# Side-chain changes in a minibinder against a GntR-family regulatory protein

The starting design is a helical minibinder of 92 residues, modelled against a GntR-family regulatory protein from Pseudomonadota. All structures and binding outcomes described here come from computation, and none has been measured.

Target sequence: MGTQFLQPRALCEAIADRVRERILCYDLKPGEAVNEGELAQAYGVSRTPVREALKLLHHEGLLTAHPRRGMTVTVLSEPQLAEAVQLHHLLCAYAHQHGVPSVAASWNSMLNRMLEMTERRLQLGYGPEFRHRLQAIPSQ

Starting binder sequence: SESPKEGIKELYSTIPKRERRRFKRLLRERIEEEGVGESEKRRRFLRRLKERGMSKKVILLFLYAILSGMSLEEFFEILEEADEEEEEEESS

The predicted pose of the binder on its target:
Amino acid sequence: MGTQFLQPRALCEAIADRVRERILCYDLKPGEAVNEGELAQAYGVSRTPVREALKLLHHEGLLTAHPRRGMTVTVLSEPQLAEAVQLHHLLCAYAHQHGVPSVAASWNSMLNRMLEMTERRLQLGYGPEFRHRLQAIPSQ
Amino acid sequence: SESPKEGIKELYSTIPKRERRRFKRLLRERIEEEGVGESEKRRRFLRRLKERGMSKKVILLFLYAILSGMSLEEFFEILEEADEEEEEEESS
Repeated sequence: MGTQFLQPRALCEAIADRVRERILCYDLKPGEAVNEGELAQAYGVSRTPVREALKLLHHEGLLTAHPRRGMTVTVLSEPQLAEAVQLHHLLCAYAHQHGVPSVAASWNSMLNRMLEMTERRLQLGYGPEFRHRLQAIPSQ
Repeated sequence: SESPKEGIKELYSTIPKRERRRFKRLLRERIEEEGVGESEKRRRFLRRLKERGMSKKVILLFLYAILSGMSLEEFFEILEEADEEEEEEESS
């Protein structure tokens, strides 16, 4: 039973995955506060892996840090949403060329990760039905 | 699992040094542009990278920095750190 003792990285990623899903399905809504201590209590873990998970989500752009207020679910401005649409179209265009004509597999992995990150932003800004809404937005 | 900062440094190291210097010069010029908001700076910079024929690696690296929530200044500082760390390794 090798799974009884979770590695610190695996625990942090599991917490991040749970919080991310709540954000993307609008269970945690844009602008809503995300409290480190409440999550630690709810998940039965120490604050350290929660703090690291929230840092991951912050780097993904799903959480925004505020002085004295901690973390909230990111609210994308209209310019930020327009940028995300533009970047998603550009990245899709690169993907249509059978990925970057790649000298290294790490660059194709990065392209796929960027597509995932862009789609998360679009889902954050447009909600769970973002693909339907995105098709209605002109690419120009 | 690795942080955006570490990912950027790793991929940046695969770019030829001459292209890195040209990229950083263009980036610094954009950072110093007055009267232009951050989002417009990003759009203009991306357009300039394409016009100047910068490699797809440079463009993707920049897009990754944007998607990771970095300001142009934060991104520039990371590139500076990467170049400094590489110079230290070569000197020791």

The binder lays its fourth helix along a largely hydrophobic face of the target's helices. From it, Ile59, Leu60, Leu63, Tyr64 and Leu67 together cover target Leu87, Leu90, Leu91, Tyr94, Trp107, Met110, Met114, Met117, Thr118 and Arg121. Binder Lys56 hydrogen-bonds to target Gln97, and Lys57 lies against target Trp107. On one flank, binder helix 1 places Leu11 against target Trp107 and Met110. On the other, helix 3 rests Leu46 and Lys50 on target Leu90, while its Arg42 forms a salt bridge with target Glu83.

Each mutant carries changes to the binder and is compared with the baseline, the best design up to that point.

## E2L and S68N

The E2L/S68N form of the binder is predicted to grip the target about as tightly as the baseline, which stays in place. Glu2, in a loop, only grazes target Arg113, and leucine makes no lasting contact. Asn68 in helix 4 brushes target His59 and Met117, as serine does. Both positions seem too peripheral for these changes to matter.

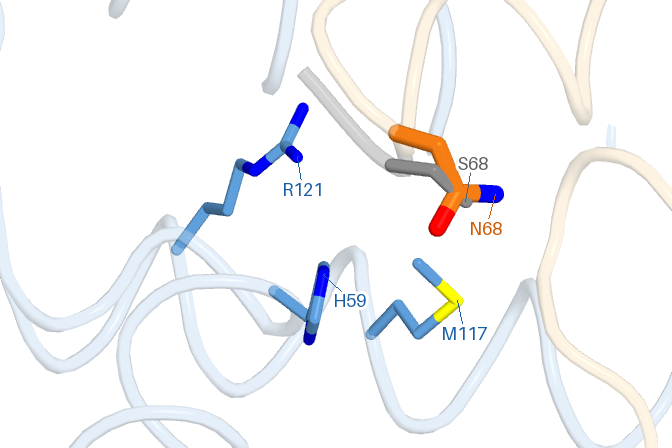
S68N near target His59, Met117 and Arg121, with the old side chain in gray, the new one in orange and target residues in blue. Here and below, any dashes link polar atoms that lie close in one sampled model; the text goes by what most predictions agree on, which may be fewer bonds.

## L11M and K50R

With L11M and K50R, predicted affinity is retained, and neither change is carried forward. Methionine, flexible and hydrophobic, covers target Trp107 and Met110 as Leu11 does. Arg50 gives up the lysine's contact with target Leu90, which suggests that this contact is worth little.

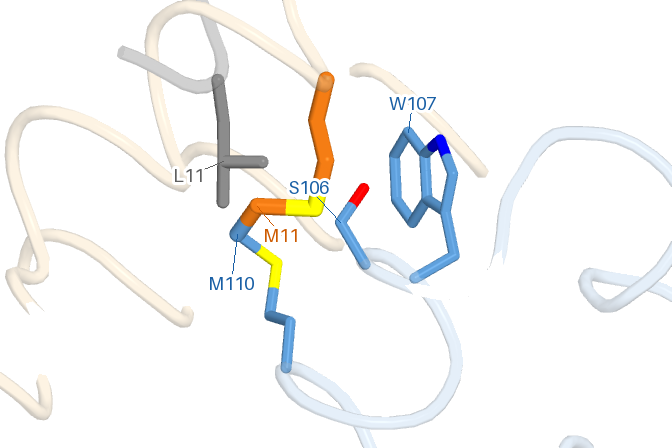
L11M beside target Ser106, Trp107 and Met110.

## R42D

Following R42D, the complex is predicted to be less stable, and the change is discarded. The model cannot place this mutant reliably, so its contacts are unknown. Aspartate is short and negatively charged, however, and probably turns the arginine's salt bridge with target Glu83 into a repulsion.

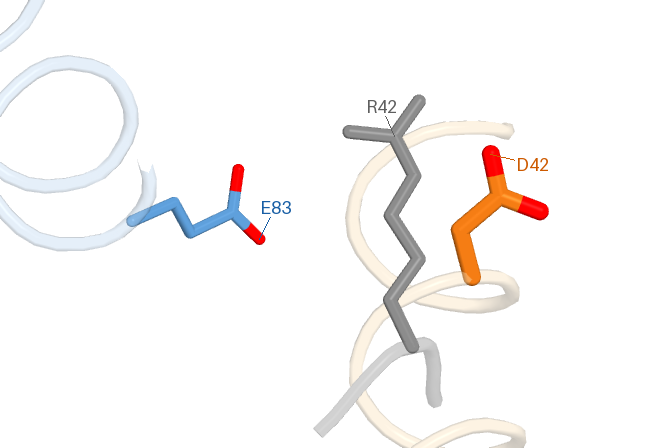
R42D opposite target Glu83.

## L61F and L67Y

In the L61F/L67Y mutant, the modelled interaction is weakened, no dependable arrangement emerges, and the baseline stands. Leu61 only skims target Trp107. Leu67, by contrast, nestles among target Leu87, Met114, Met117, Thr118 and Arg121, with a backbone hydrogen bond to the last. A tyrosine ring may crowd that site, although the two changes cannot be separated.

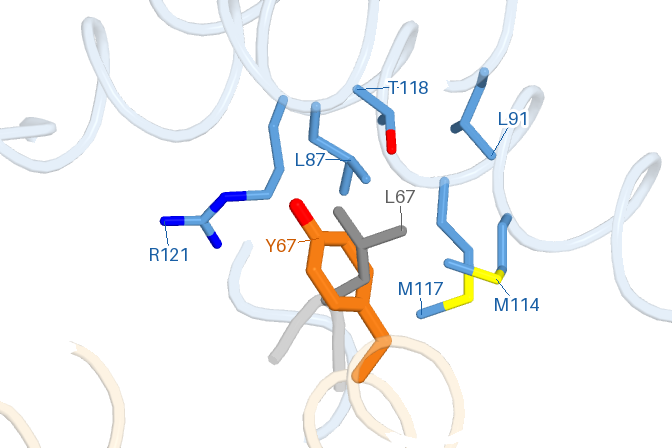
L67Y among target Leu87, Leu91, Met114, Met117, Thr118 and Arg121.

## P4S and I59L

With P4S and I59L, the binder is expected to hold the target less tightly, and both are dropped. In the baseline, Pro4 in helix 1 glances off target His59, and Ile59 leans on target Tyr94. The mutant's placement is uncertain. Moving the side-chain branch may spoil the fit against Tyr94, or losing proline may alter the start of helix 1.

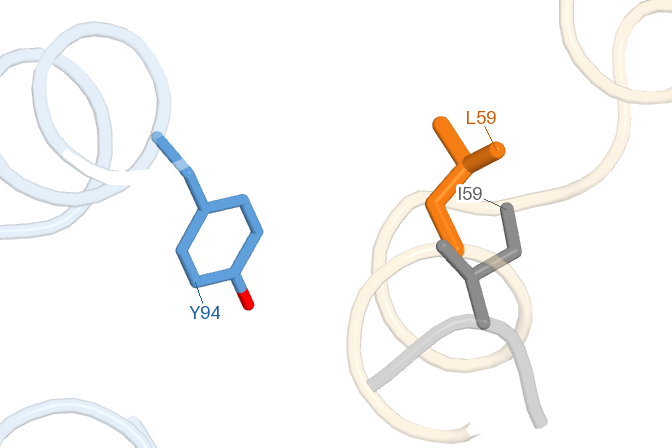
I59L next to target Tyr94.

## P4N and L11Y

The binder with P4N and L11Y is a far weaker predicted hit than the baseline and is set aside. It cannot be positioned with confidence. Tyrosine may be too bulky for the spot Leu11 fills against target Trp107 and Met110, but Pro4 is again replaced and could share the responsibility.

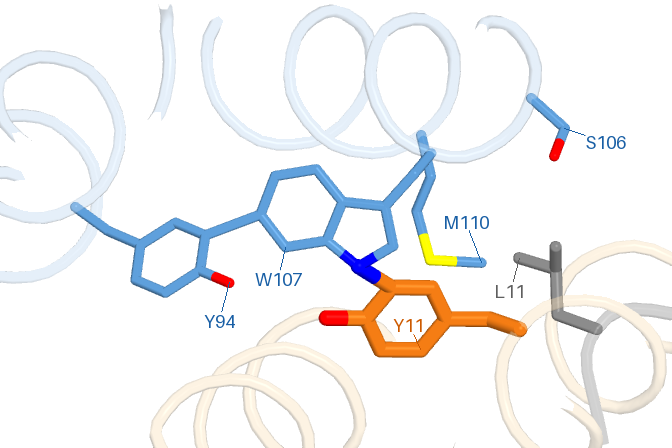
L11Y with target Tyr94, Ser106, Trp107 and Met110.

## K57E

The K57E form is predicted to grip the target more tightly and becomes the baseline. Glutamate keeps the lysine's contact with target Trp107 and also reaches Pro101 in a target loop. No salt bridge appears, so the contacts explain the gain only in part. Reversing the charge may also relieve repulsion from the binder's neighbouring Lys56.

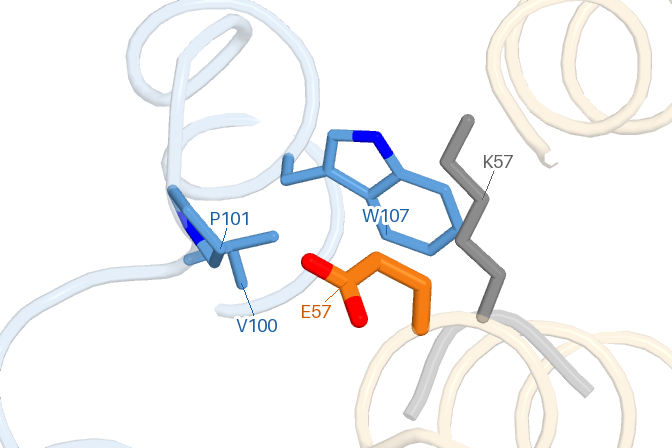
K57E near target Val100, Pro101 and Trp107.

## E2Y

Predicted affinity is essentially unchanged by E2Y, so the K57E baseline remains. Tyrosine loses the glutamate's faint touch on target Arg113 and finds no steady partner. Elsewhere, binder Leu67 settles against target Arg121 while Glu57 leaves target Pro101. Position 2 again appears to contribute little.

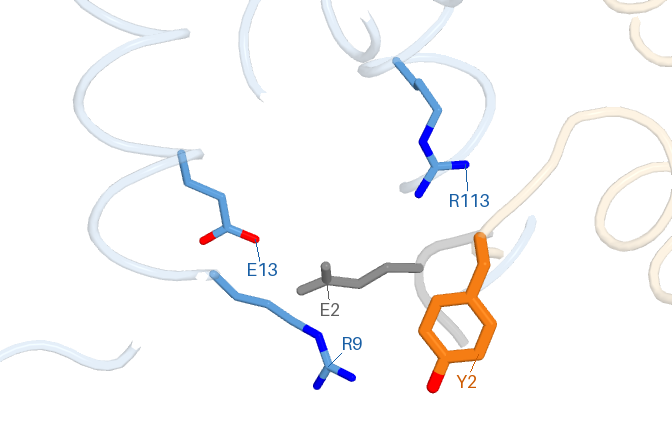
E2Y with target Arg9, Glu13 and Arg113.

## L11W, E57M, L67Y and S68I

Following L11W, E57M, L67Y and S68I, the computed complex is much less stable, and none is kept. No trustworthy structure shows the new contacts. Large rings replace the leucines facing target Trp107 and Met114, the favourable Glu57 is removed, and peripheral Ser68 becomes bulkier. Crowding is plausible, but no single change can be blamed.

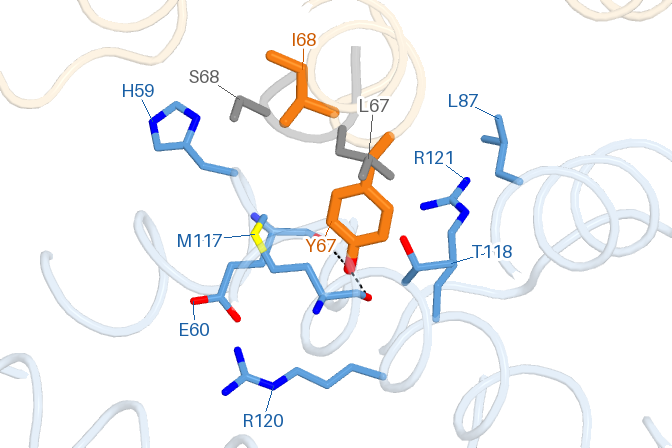
L67Y and S68I with target His59, Glu60, Leu87, Met117, Thr118, Arg120 and Arg121.

## G7E and S39I

In the G7E/S39I mutant, the predicted interaction is strengthened, and both changes join K57E in the baseline. Neither original residue holds a steady contact. Glu7 in helix 1 now forms a salt bridge with target Arg113, and Ile39 in helix 3 lays its hydrocarbon against target Pro79 and Gln80. Binder Lys50 and Leu63 also pick up target Leu90 and Leu91, respectively, while Glu57 loses target Pro101. The gain probably comes from widening the interface on both flanks, though each change's share is unknown.

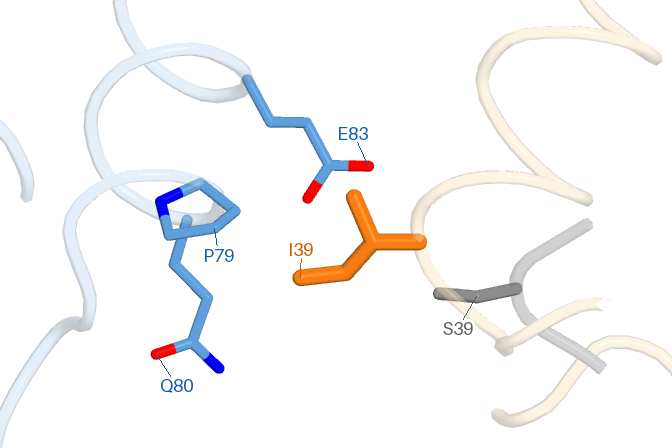
S39I beside target Pro79, Gln80 and Glu83.

## L11V, L46H, I59V and S68V

With L11V, L46H, I59V and S68V, the modelled binder holds the target far less tightly, and the baseline is kept. Val11 still meets target Trp107 and Met110 and adds Ser106, while Val68 rests on target Met117. However, the more polar His46 leaves target Leu90, and the shorter Val59 leaves target Tyr94. Binder Ile39 and Lys50 also disengage. The added contacts, including closer contact between binder Glu7 and target Arg113, apparently cannot repay the lost hydrophobic cover.

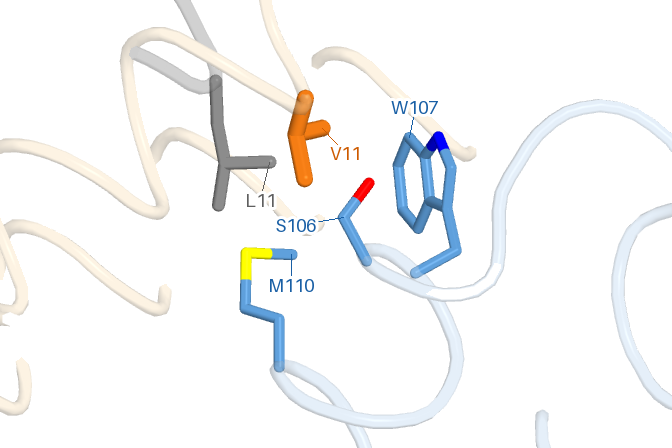
L11V beside target Ser106, Trp107 and Met110.

## L11H, M54A, L63I and F76L

The binder with L11H, M54A, L63I and F76L is a stronger predicted hit, and all four enter the baseline. His11 preserves the contacts with target Trp107 and Met110 and adds hydrogen bonds to the side chain and backbone of target Ser106. Its small polar ring seems suited to this border between greasy and polar surface. Ile63 retains target Leu87, Leu90 and Leu91 and extends to Met114, while binder Glu7 gains target Met110. Positions 54, in a loop, and 76, in helix 5, make no steady contact before or after. His11 and Ile63 are thus the likeliest contributors, though neither is tested alone.

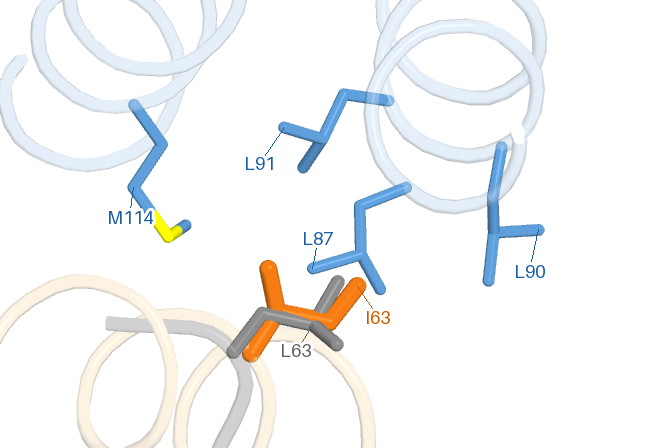
L63I among target Leu87, Leu90, Leu91 and Met114.

## E7D, R42K, L61I and L67D

The E7D/R42K/L61I/L67D form is predicted to grip the target much less tightly and is rejected. Its position on the target is unresolved. Asp7 and Lys42 keep their charges but have less reach toward target Arg113 and Glu83, and Ile61 reshapes a side chain that now lies on target Trp107. Asp67 brings a charge into the mostly nonpolar site around target Leu87 and Met114, which is probably costly even with Arg121 nearby.

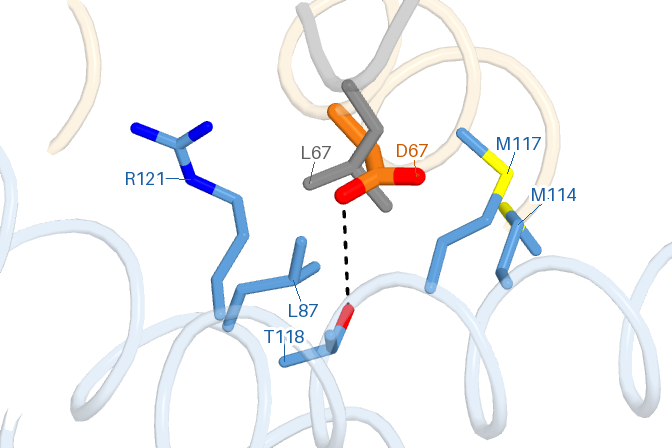
L67D among target Leu87, Met114, Met117, Thr118 and Arg121.

## I15V, L46R, L61P and L67F

Predicted affinity falls sharply with I15V, L46R, L61P and L67F, leaving the baseline unchanged. Arg46 trades target Leu90 for a salt bridge with Glu83, a hydrogen bond to Gln86 and contact with Leu87. Phe67 loses target Met114 and the backbone hydrogen bond to Arg121. Val15, in a loop, loses a slight touch on target Trp107, and Pro61 only grazes that residue and may distort helix 4. The hydrogen bonds from binder His11 to target Ser106 also vanish, as does the contact of Glu7 with target Met110. New polar contacts evidently do not offset this broad disturbance.

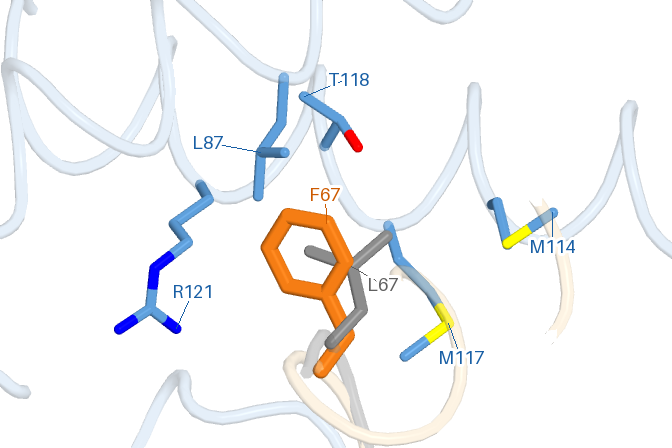
L67F among target Leu87, Met114, Met117, Thr118 and Arg121.

## Y64F

Following Y64F, the modelled complex is about equally stable, and tyrosine stays. Both rings lie against target Met110 and Met114, so the ring appears to make the contact and the hydroxyl seems dispensable.

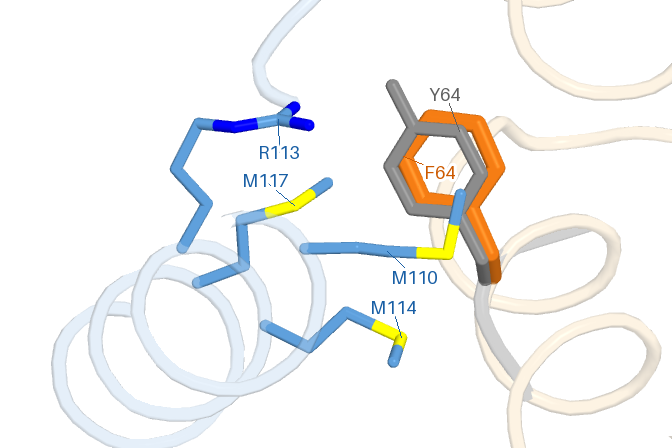
Y64F with target Met110, Arg113, Met114 and Met117.

## K50R

In the K50R mutant, the predicted interaction is preserved, and the change is not adopted. Lys50 has no steady contact in this baseline, whereas arginine reaches target Leu90. The same change earlier accompanied the loss of that contact with a similar outcome, so the contact seems incidental.

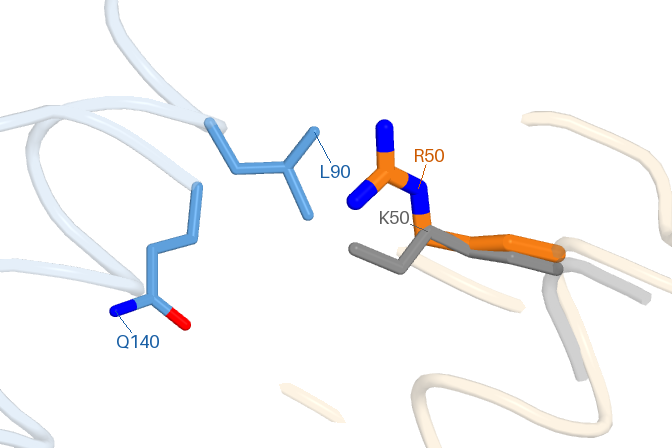
K50R with target Leu90 and Gln140.

## R43K and K56V

With R43K and K56V, the binder is predicted to hold the target about as tightly, and the baseline stands. Either basic residue at position 43 in helix 3 only brushes target Gln86. Val56 stays against target Tyr94 but cannot make the lysine's hydrogen bond to target Gln97, suggesting that this bond adds little.

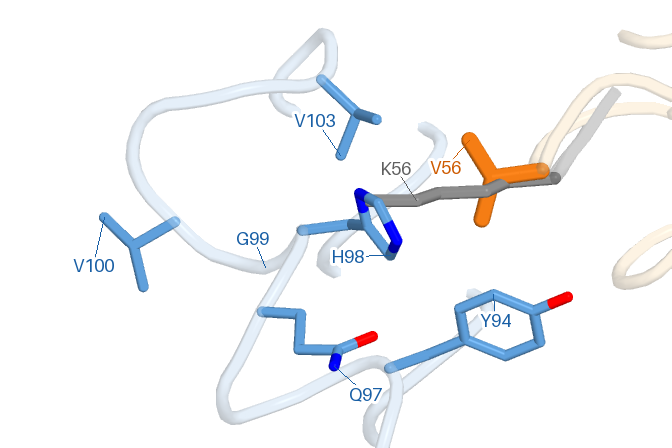
K56V with target Tyr94, Gln97, His98, Gly99, Val100 and Val103.

## The resulting design

The best design carries G7E, L11H, S39I, M54A, K57E, L63I and F76L. Its predicted binding is far better than that of the starting design, and its interface is modelled with confidence.

Final binder sequence: SESPKEEIKEHYSTIPKRERRRFKRLLRERIEEEGVGEIEKRRRFLRRLKERGASKEVILLFIYAILSGMSLEEFLEILEEADEEEEEEESS

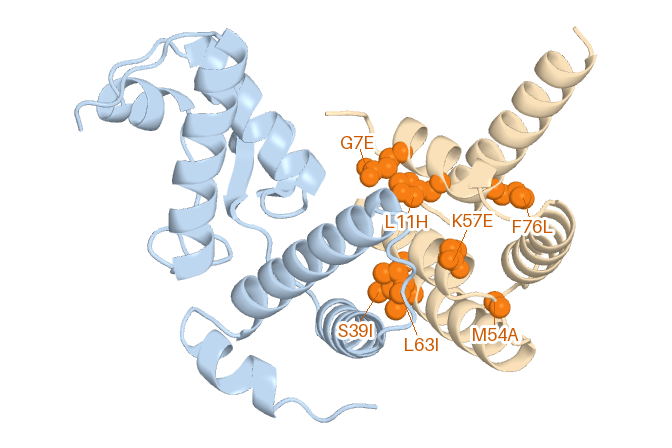
The whole final complex, with the target in pale blue, the binder in pale orange and side chains that differ from the start as orange spheres.

## What the target wants from a binder

The predictions favor a closely fitted hydrophobic core on binder helix 4. It comprises Ile59 against target Tyr94, Leu60 among Tyr94, Trp107 and Met114, Ile63 across the target's leucines, tyrosine or phenylalanine at position 64 over Met110 and Met114, and Leu67 near Met117 and Arg121. Beside target Trp107, glutamate is preferred to lysine at position 57, the one improvement traced to a single change.

On the flanks, the predictions favor long, complementary charges, with binder Arg42 facing target Glu83 and Glu7 facing target Arg113. They also favor aliphatic side chains at binder position 39, against target Pro79 and Gln80, and at 46, against Leu90. Position 11 accepts leucine or methionine, and in the best design its histidine also hydrogen-bonds to target Ser106. Positions 2, 43, 50, 56 and 68 appear to tolerate at least some variation.

The clearest thing to avoid is a negative charge at position 42. Other warnings rest on combined changes and are less certain: tyrosine or tryptophan at 11, aromatic or charged residues at 67, polar residues at 46, and replacement of Pro4, Ile59 or Leu61. Overall, the predictions reward extending the edges of the interface while keeping its hydrophobic centre well covered.